Fitting a nanobody to an aldehyde-activating protein

How does a binder grip a surface on which greasy side chains, charged groups and exposed backbone lie side by side? Covering nonpolar groups is usually favorable, but a polar group stripped of its water needs a new partner. That was the problem posed by this site on an aldehyde-activating protein from Alphaproteobacteria. All the structures and binding effects here were predicted by computation, and none was measured in a laboratory.

The target sequence: MIRTSCHCAAVGFEIETAPAEVTQCNCSICRRYGVLWAYYPLGAVRRVEDGPTDTYEWDDRSIAFHRCRACGCVTHWSANDPARDKIGINARLMEPRVIAQARIRHLDGAVTERYVDEPNPDAL

The starting nanobody: QLQLVESGGGLVQAGGSLRLSCTASGSVNNMGWFRQGPGKEREFVAYIQDIGGTTYYADSVKGRFTISRDNAKNTLYLQMNSLKSEDTAVYYCAADNEYNPADYVWGKGTRVTVSS

This is the structural model for those sequences.
Amino acid sequence: MIRTSCHCAAVGFEIETAPAEVTQCNCSICRRYGVLWAYYPLGAVRRVEDGPTDTYEWDDRSIAFHRCRACGCVTHWSANDPARDKIGINARLMEPRVIAQARIRHLDGAVTERYVDEPNPDAL
Amino acid sequence: QLQLVESGGGLVQAGGSLRLSCTASGSVNNMGWFRQGPGKEREFVAYIQDIGGTTYYADSVKGRFTISRDNAKNTLYLQMNSLKSEDTAVYYCAADNEYNPADYVWGKGTRVTVSS
Repeated sequence: MIRTSCHCAAVGFEIETAPAEVTQCNCSICRRYGVLWAYYPLGAVRRVEDGPTDTYEWDDRSIAFHRCRACGCVTHWSANDPARDKIGINARLMEPRVIAQARIRHLDGAVTERYVDEPNPDAL
Repeated sequence: QLQLVESGGGLVQAGGSLRLSCTASGSVNNMGWFRQGPGKEREFVAYIQDIGGTTYYADSVKGRFTISRDNAKNTLYLQMNSLKSEDTAVYYCAADNEYNPADYVWGKGTRVTVSS
């Protein structure tokens, strides 16, 4: 069982098994957040601390990025269409040992919108 | 234009078993099964990650269903044992969408009917 927690512990999620992979996206917002995403169906993730978050949307506004209202940690993104049944968890809120065991995948969200073998420094 | 095609659905008696398959038209990363019962919203059933083969199950199917994949065949499986009438649903294969992480690519679905 793996937990995420923002710094002040107001917002947290629980997942039965450590993620085997996480995504580093280089798009404008993700590079500024410094986030590693772990993607799941909503039913695979349980919200264990249900404190308030504030949201930010940009681009096509298909998702909302959440941050803890108290401490400001980016916690997750949610899909604005509930039929998508998907959530992105900020894996940096897991214990560091969990991330150390995960493969980092690189998503070129800034240009091609495809996964790549190595980050493109010219797109950063 | 990844395409997912499910098969293996049918009519089965309660307590019986059924194996669903989903063949992808190309290489896929993470995949899962969802289902929609009569008059219900679509719900999560099982999910498997490409790397490491990590699996996740809805509580309602744990111990009865097993998700697996054969990457050489681009095929996802769902072994369903000890079937109950509440498992009656259209079962959908889903794959992570590499162009939009907020979405899945969905199959057309295969119908499973569990009779008493």

Residues are numbered sequentially along each chain, without an antibody numbering scheme. At the outset, binder Phe34, Phe44 and Tyr47 gathered around target Pro41, and binder Tyr56 lay against the target loop carrying Thr17. The nanobody's third binding loop, including residues 96 to 104, reached across target Tyr39, Trp77, Arg84 and Lys86. Each variant was made from the best design so far, which I call the parent sequence, and its changes were carried forward only if it surpassed that parent.

The first variant, Q49R+P101Y, was inferior by the score. Binder Gln49 had hydrogen-bonded to the backbone of target Ala20, whereas arginine formed a salt bridge with target Glu21 and bonded to the Tyr39 backbone. Tyrosine at 101 kept proline's contacts and added target Leu107. These contacts looked reasonable and did not explain the decline.

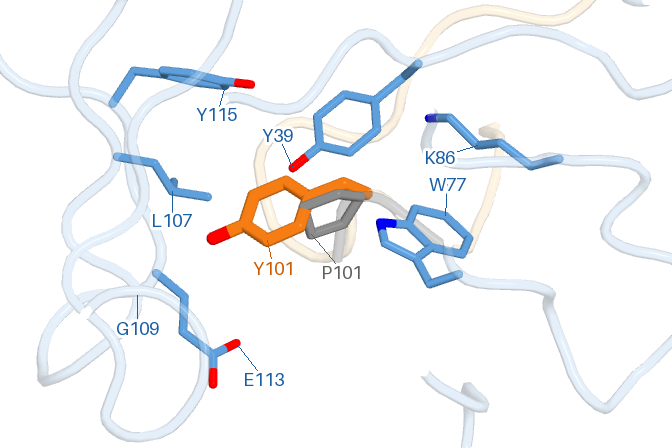
P101Y near target Tyr39, Lys86 and Leu107, with the old side chain in gray, the new one in orange and target residues in blue. Dashes in these pictures mark polar contacts in a single prediction; the text follows the consensus of the predictions, so the two can differ.

With N29Q, predicted binding was essentially unchanged. Binder Asn29 had only grazed target Arg105, and glutamine, one carbon longer, reached it with a hydrogen bond. Perhaps that bond merely replaced equally good ones to water.

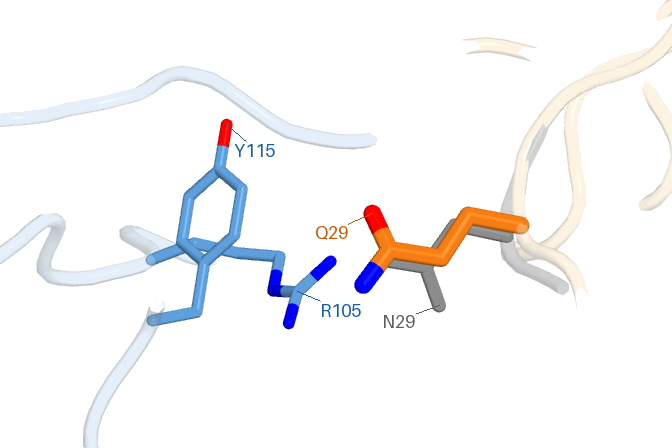
N29Q beside target Arg105 and Tyr115.

Y56F+Y104I was predicted to be severely damaging. Binder Tyr56 had hydrogen-bonded to the backbone of target Thr17. Phenylalanine, which lacks the hydroxyl, stayed against target Tyr40 and Ala44 but lost that bond and the packing on Ile15 and Thr17. Binder Tyr104 had rested on target Arg84 and Lys86 and bonded to the Asp85 backbone, and isoleucine hardly reached any of them. Either loss could have been responsible.

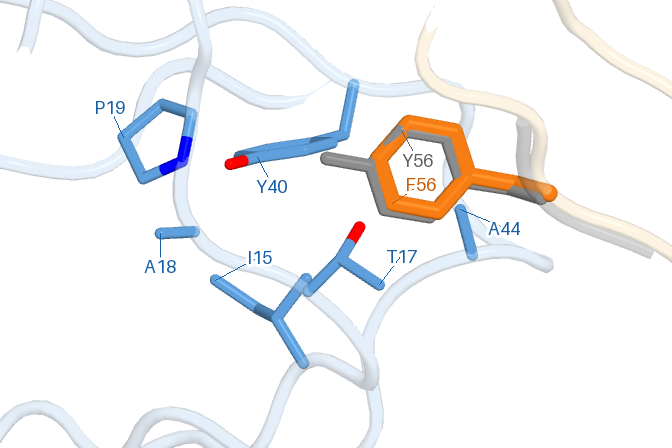
Y56F among target Ile15, Thr17, Tyr40 and Ala44.

A102T made the modelled interaction stronger and entered the parent sequence. Binder Ala102 had touched only target Trp77. Threonine kept that contact, extended to target Ile63 and hydrogen-bonded to Arg84. With a methyl and a hydroxyl on one short branch, it apparently suited a spot where nonpolar surface met a charged group. Elsewhere, binder Glu98 gained a salt bridge to target Arg105, while binder Tyr104 lost its bond to the target backbone.

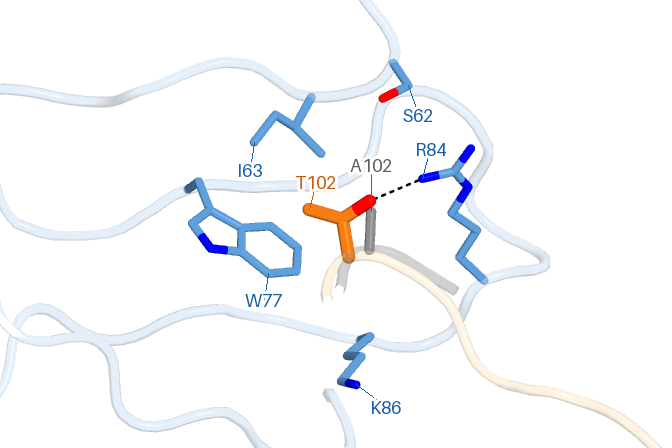
A102T with target Ile63, Trp77 and Arg84.

Predicted binding was reduced by Y47P+D103G. Proline at 47 still lay against target Pro41, as tyrosine had. Glycine at 103 kept the backbone hydrogen bond to target Lys86 but gave up aspartate's salt bridge and packing with Arg84. The missing charge was a plausible cause, although proline could also have strained the nanobody's framework.

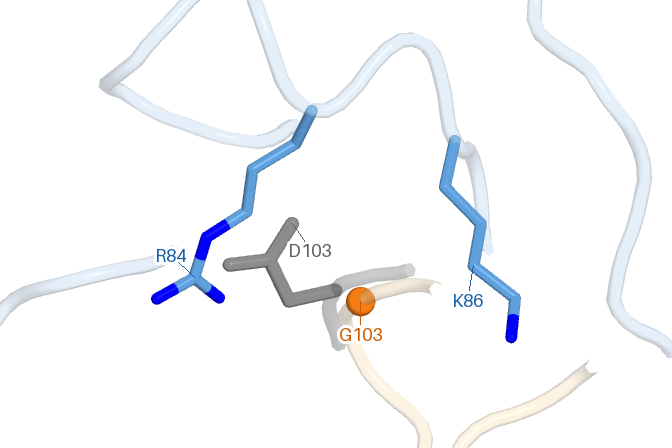
D103G next to target Arg84 and Lys86.

The variant Y56I+Y104R was far inferior by the score. Isoleucine at 56 packed against target Thr17, Tyr40 and Ala44, but could not supply tyrosine's hydrogen bond to the loop backbone. Arginine at 104 bonded to the backbone of target Asp85, yet put a positive charge beside target Lys86, where a neutral ring had been. Both the lost bond and the repulsion may have contributed.

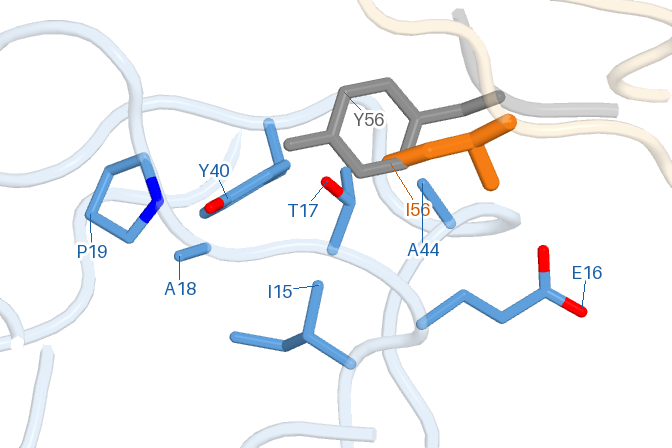
Y56I facing target Thr17, Tyr40 and Ala44.

With Y56T+D96Y, the modelled interaction became much weaker. Threonine at 56 hydrogen-bonded to target Thr17 but lost the ring's packing on Ile15 and Tyr40, suggesting that a hydroxyl on a short side chain was no substitute for tyrosine. Tyrosine at 96 traded aspartate's salt bridge with target Lys86 for packing on Lys86 and Tyr39 and a bond to the Tyr39 backbone. The whole binder also shifted, making blame hard to assign.

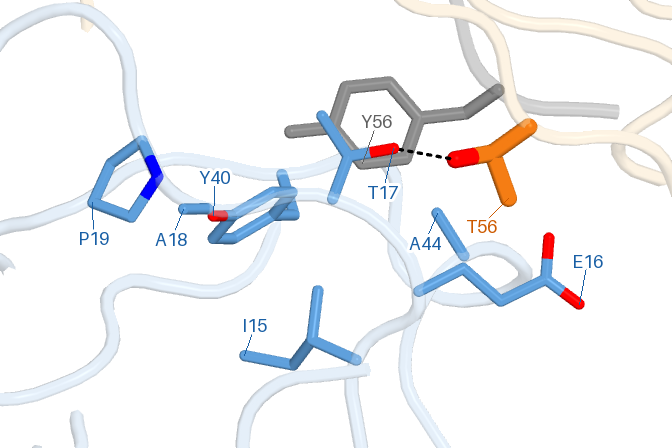
Y56T with target Glu16, Thr17, Tyr40 and Ala44.

N30Y+D96I was predicted to diminish binding sharply. Tyrosine at 30 preserved asparagine's hydrogen bond to target Glu21 and added packing on Glu21 and Tyr39. Isoleucine at 96 lay against target Tyr39 and Lys86 but left the lysine without its former charge partner. Added packing seemed unable to replace that salt bridge, though binder Asp96 had not been changed alone.

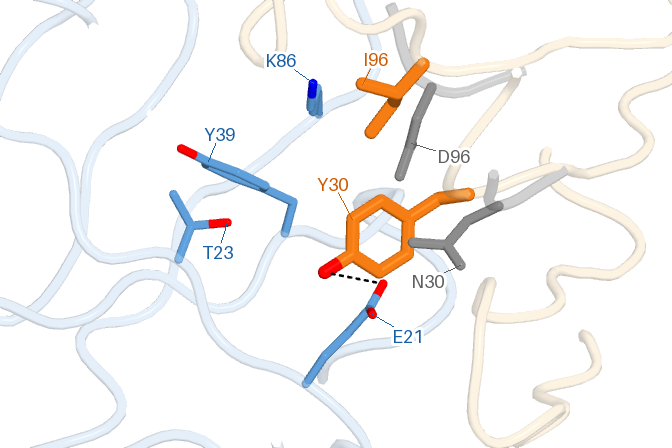
N30Y+D96I near target Glu21, Tyr39 and Lys86.

N29D+Y99R was predicted to be tolerated, without clear gain. Aspartate at 29 exchanged a hydrogen bond with target Glu21 for a salt bridge with Arg105. Binder Tyr99 had leaned on target Arg114, whereas arginine only brushed target Glu113. The gain and loss may have cancelled, or neither mattered much.

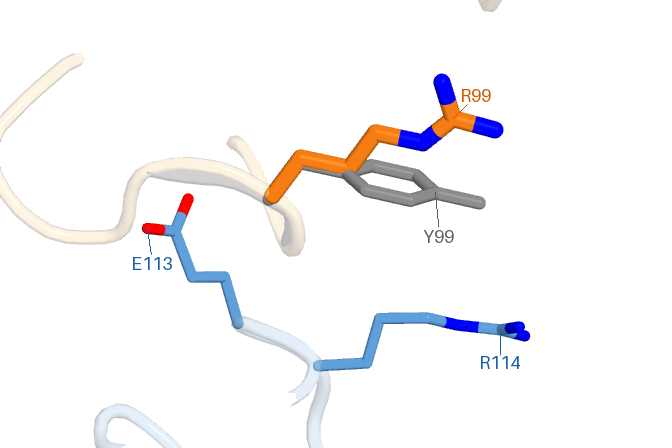
Y99R beside target Glu113 and Arg114.

E98R+Y104N left predicted binding about where it was. Reversing the charge at binder position 98 removed the salt bridge to target Arg105 and the packing on Tyr115, and the arginine settled on target Pro121. Asparagine at 104 replaced ring packing on target Lys86 with hydrogen bonds to that lysine and the Arg84 backbone. The bridge from binder Glu98 thus appeared dispensable in this setting.

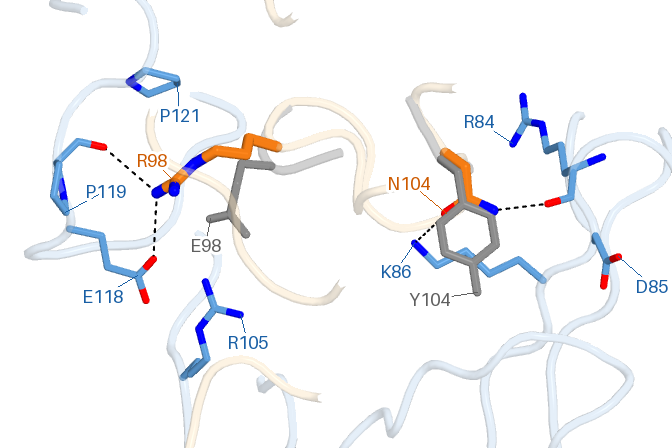
E98R+Y104N with target Arg84, Lys86, Arg105 and Pro121.

The variant T102I+Y104F was roughly level with the parent sequence by the score. Isoleucine at 102 kept the contacts with target Ile63 and Trp77, but packed against Arg84 where threonine had hydrogen-bonded. Phenylalanine at 104 stayed on target Lys86 and also reached Pro41 and Asp85. Broader packing there might have offset the lost bond.

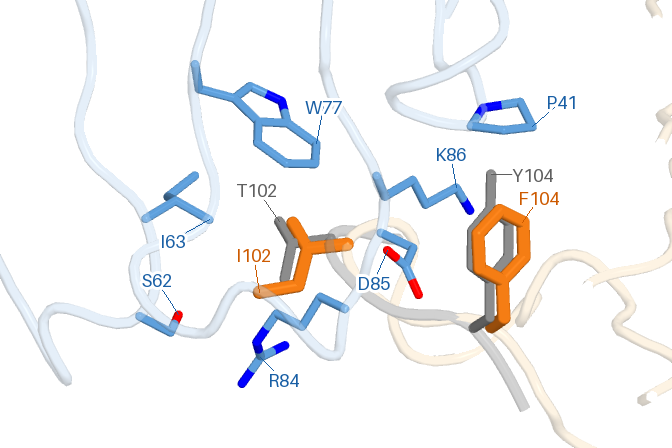
T102I+Y104F among target Pro41, Ile63, Trp77, Arg84 and Lys86.

The modelled interaction got weaker with P101Y+T102V. Tyrosine at 101 retained target Tyr39 and Leu107 and swapped Tyr115 for Trp77. Valine at 102, shaped like threonine but without a hydroxyl, kept the packing and lost the hydrogen bond to target Arg84. Binder Asp103 also lost its backbone bond to target Lys86, hinting that the pair had disturbed the binding loop.

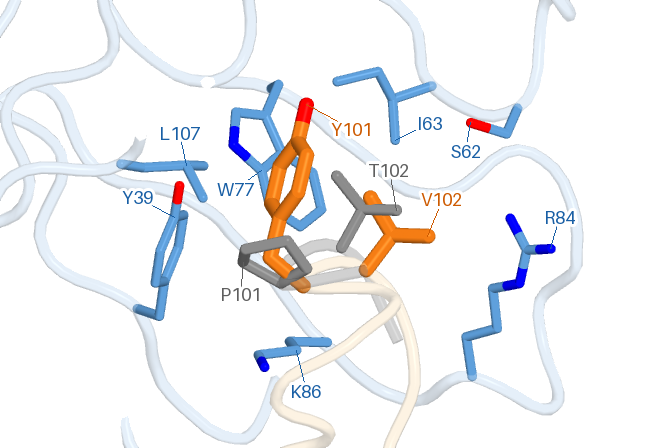
P101Y+T102V near target Tyr39, Trp77, Arg84 and Leu107.

T102I+Y104N was predicted to diminish binding. Isoleucine again turned the hydrogen bond with target Arg84 into a packing contact, while asparagine bonded to target Lys86 and the Arg84 backbone. Farther away, binder Lys62 lost its salt bridge to target Glu16. Since the same isoleucine had been tolerated alongside binder Phe104, the ring seemed the better companion for it.

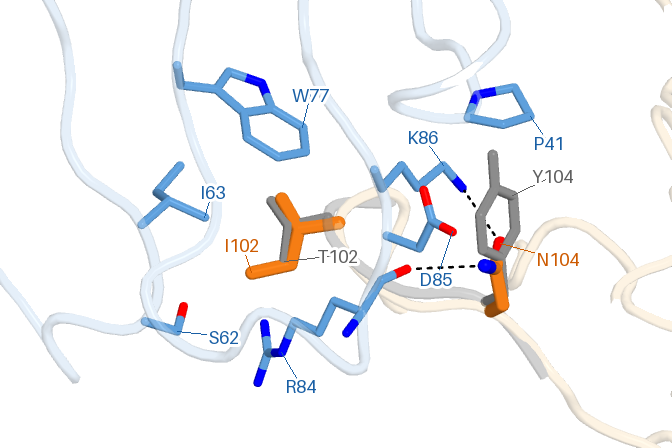
T102I+Y104N with target Ile63, Trp77, Arg84 and Lys86.

For E98P+Y99D, predicted binding was about the same. Binder Glu98 gave up target Arg105 and Tyr115, binder Tyr99 gave up its packing on target Arg114, and their replacements merely skimmed target Glu113 and Arg114. That so much could go with so little effect suggested that these side chains bore little of the load.

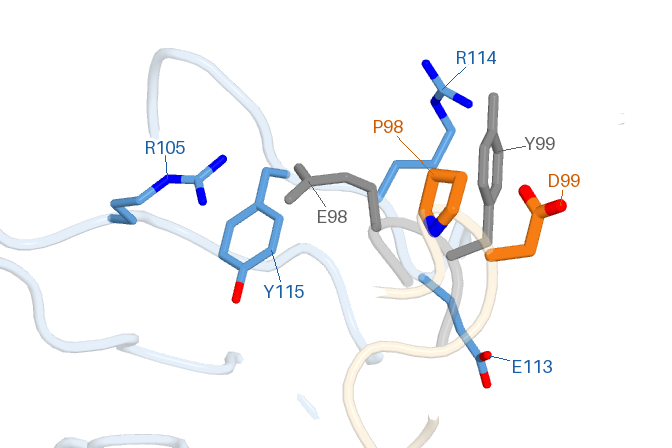
E98P+Y99D beside target Arg105, Glu113, Arg114 and Tyr115.

N30H+T102Q greatly reduced predicted binding. Histidine at 30 maintained the hydrogen bond to target Glu21 and packed against it. Glutamine at 102 still touched target Ile63 and Trp77 but made no bond to Arg84. A long polar side chain may have fitted poorly where a compact one had sat, although the contacts did not account for so large a drop, and the histidine could have shared the blame.

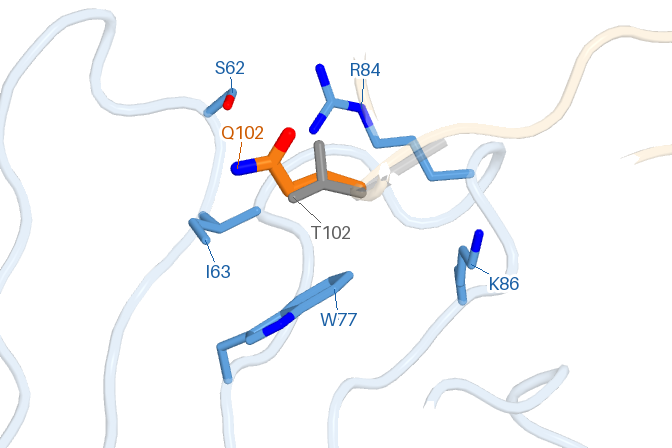
T102Q facing target Ile63, Trp77 and Arg84.

Y104N on its own was predicted to be roughly neutral. Hydrogen bonds to target Lys86 and the Arg84 backbone took the place of tyrosine's packing on the lysine, apparently an even trade. This pointed to isoleucine at binder position 102 as the liability in T102I+Y104N, at least in that pairing.

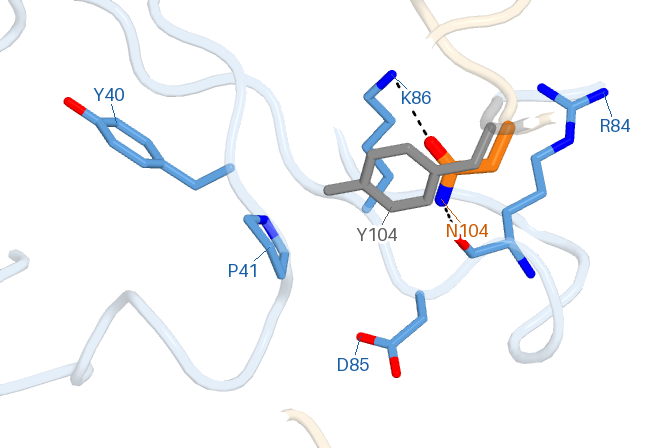
Y104N next to target Arg84, Asp85 and Lys86.

G52R+Y104F was superior by the score, and both changes joined A102T in the parent sequence. Binder Gly52 had made no lasting contact, and arginine only just reached target Pro19, Ala20 and Gln101. Phenylalanine at 104 kept the packing on target Lys86 and added Pro41, a natural neighbor for a nonpolar ring. Binder Arg42 also gained a salt bridge to target Asp85, and binder Tyr56 a bond to the backbone of target Ala18. Neither change was tested alone, so the credit belonged to the pair.

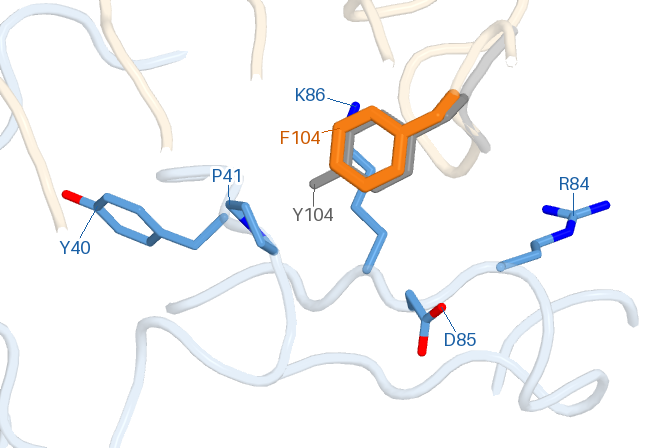
Y104F with target Pro41, Asp85 and Lys86.

I51Y+D103E was predicted to boost binding, and both changes were kept. Binder Ile51 had rested on target Arg103, and the larger tyrosine covered target Ala20 as well. Glutamate at binder position 103 preserved aspartate's salt bridge and packing with target Arg84, along with the backbone bond to Lys86. Binder Asn29 also picked up a hydrogen bond to target Glu21. The broader ring, the longer reach of the acid, or both could have helped.

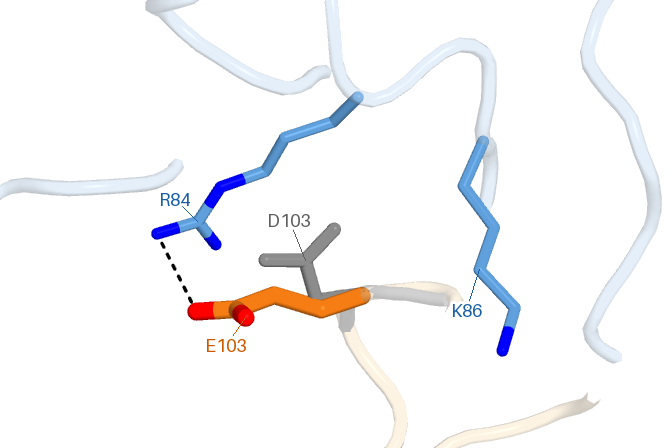
D103E beside target Arg84 and Lys86.

That variant was the best overall. It carried I51Y+G52R+A102T+D103E+Y104F, was far superior to the starting nanobody by the score, and had a confidently predicted interface.

Its sequence: QLQLVESGGGLVQAGGSLRLSCTASGSVNNMGWFRQGPGKEREFVAYIQDYRGTTYYADSVKGRFTISRDNAKNTLYLQMNSLKSEDTAVYYCAADNEYNPTEFVWGKGTRVTVSS

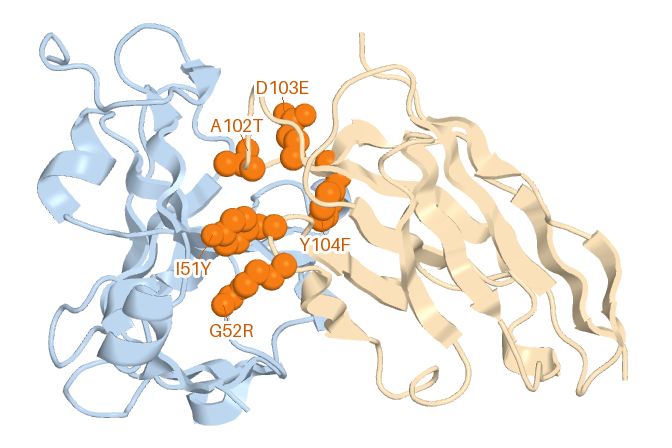
The whole final complex, with the target in pale blue, the binder in pale orange and the side chains that differ from the start as orange spheres.

So what did this target want from a binder? The predictions favored aromatic cover around target Pro41, supplied by binder Phe34, Phe44, Tyr47 and Phe104, although asparagine was also tolerated at 104. They favored tyrosine at binder position 56, with its ring on target Tyr40 and its hydrogen bonds to the Thr17 loop. At binder position 102 they favored threonine, the one improvement isolated by a single change, which combined compact packing with a bond to target Arg84. The best models also held acids at binder positions 96 and 103, opposite target Lys86 and Arg84. Binder Tyr51 and Arg52, the latter finally bonding to the backbone of target Gln101, each belonged to a pair predicted to be advantageous, while binder positions 29, 98 and 99 seemed permissive.

The warnings all came from paired changes and were therefore less certain. The predictions argued against replacing binder Tyr56, removing the negative charge at 96 or 103, placing a positive charge at 104, or introducing rings at 30, tyrosine at 101 or glutamine at 102. On the whole, they favored adding packing where the central hydrogen bonds and salt bridges could stay in place.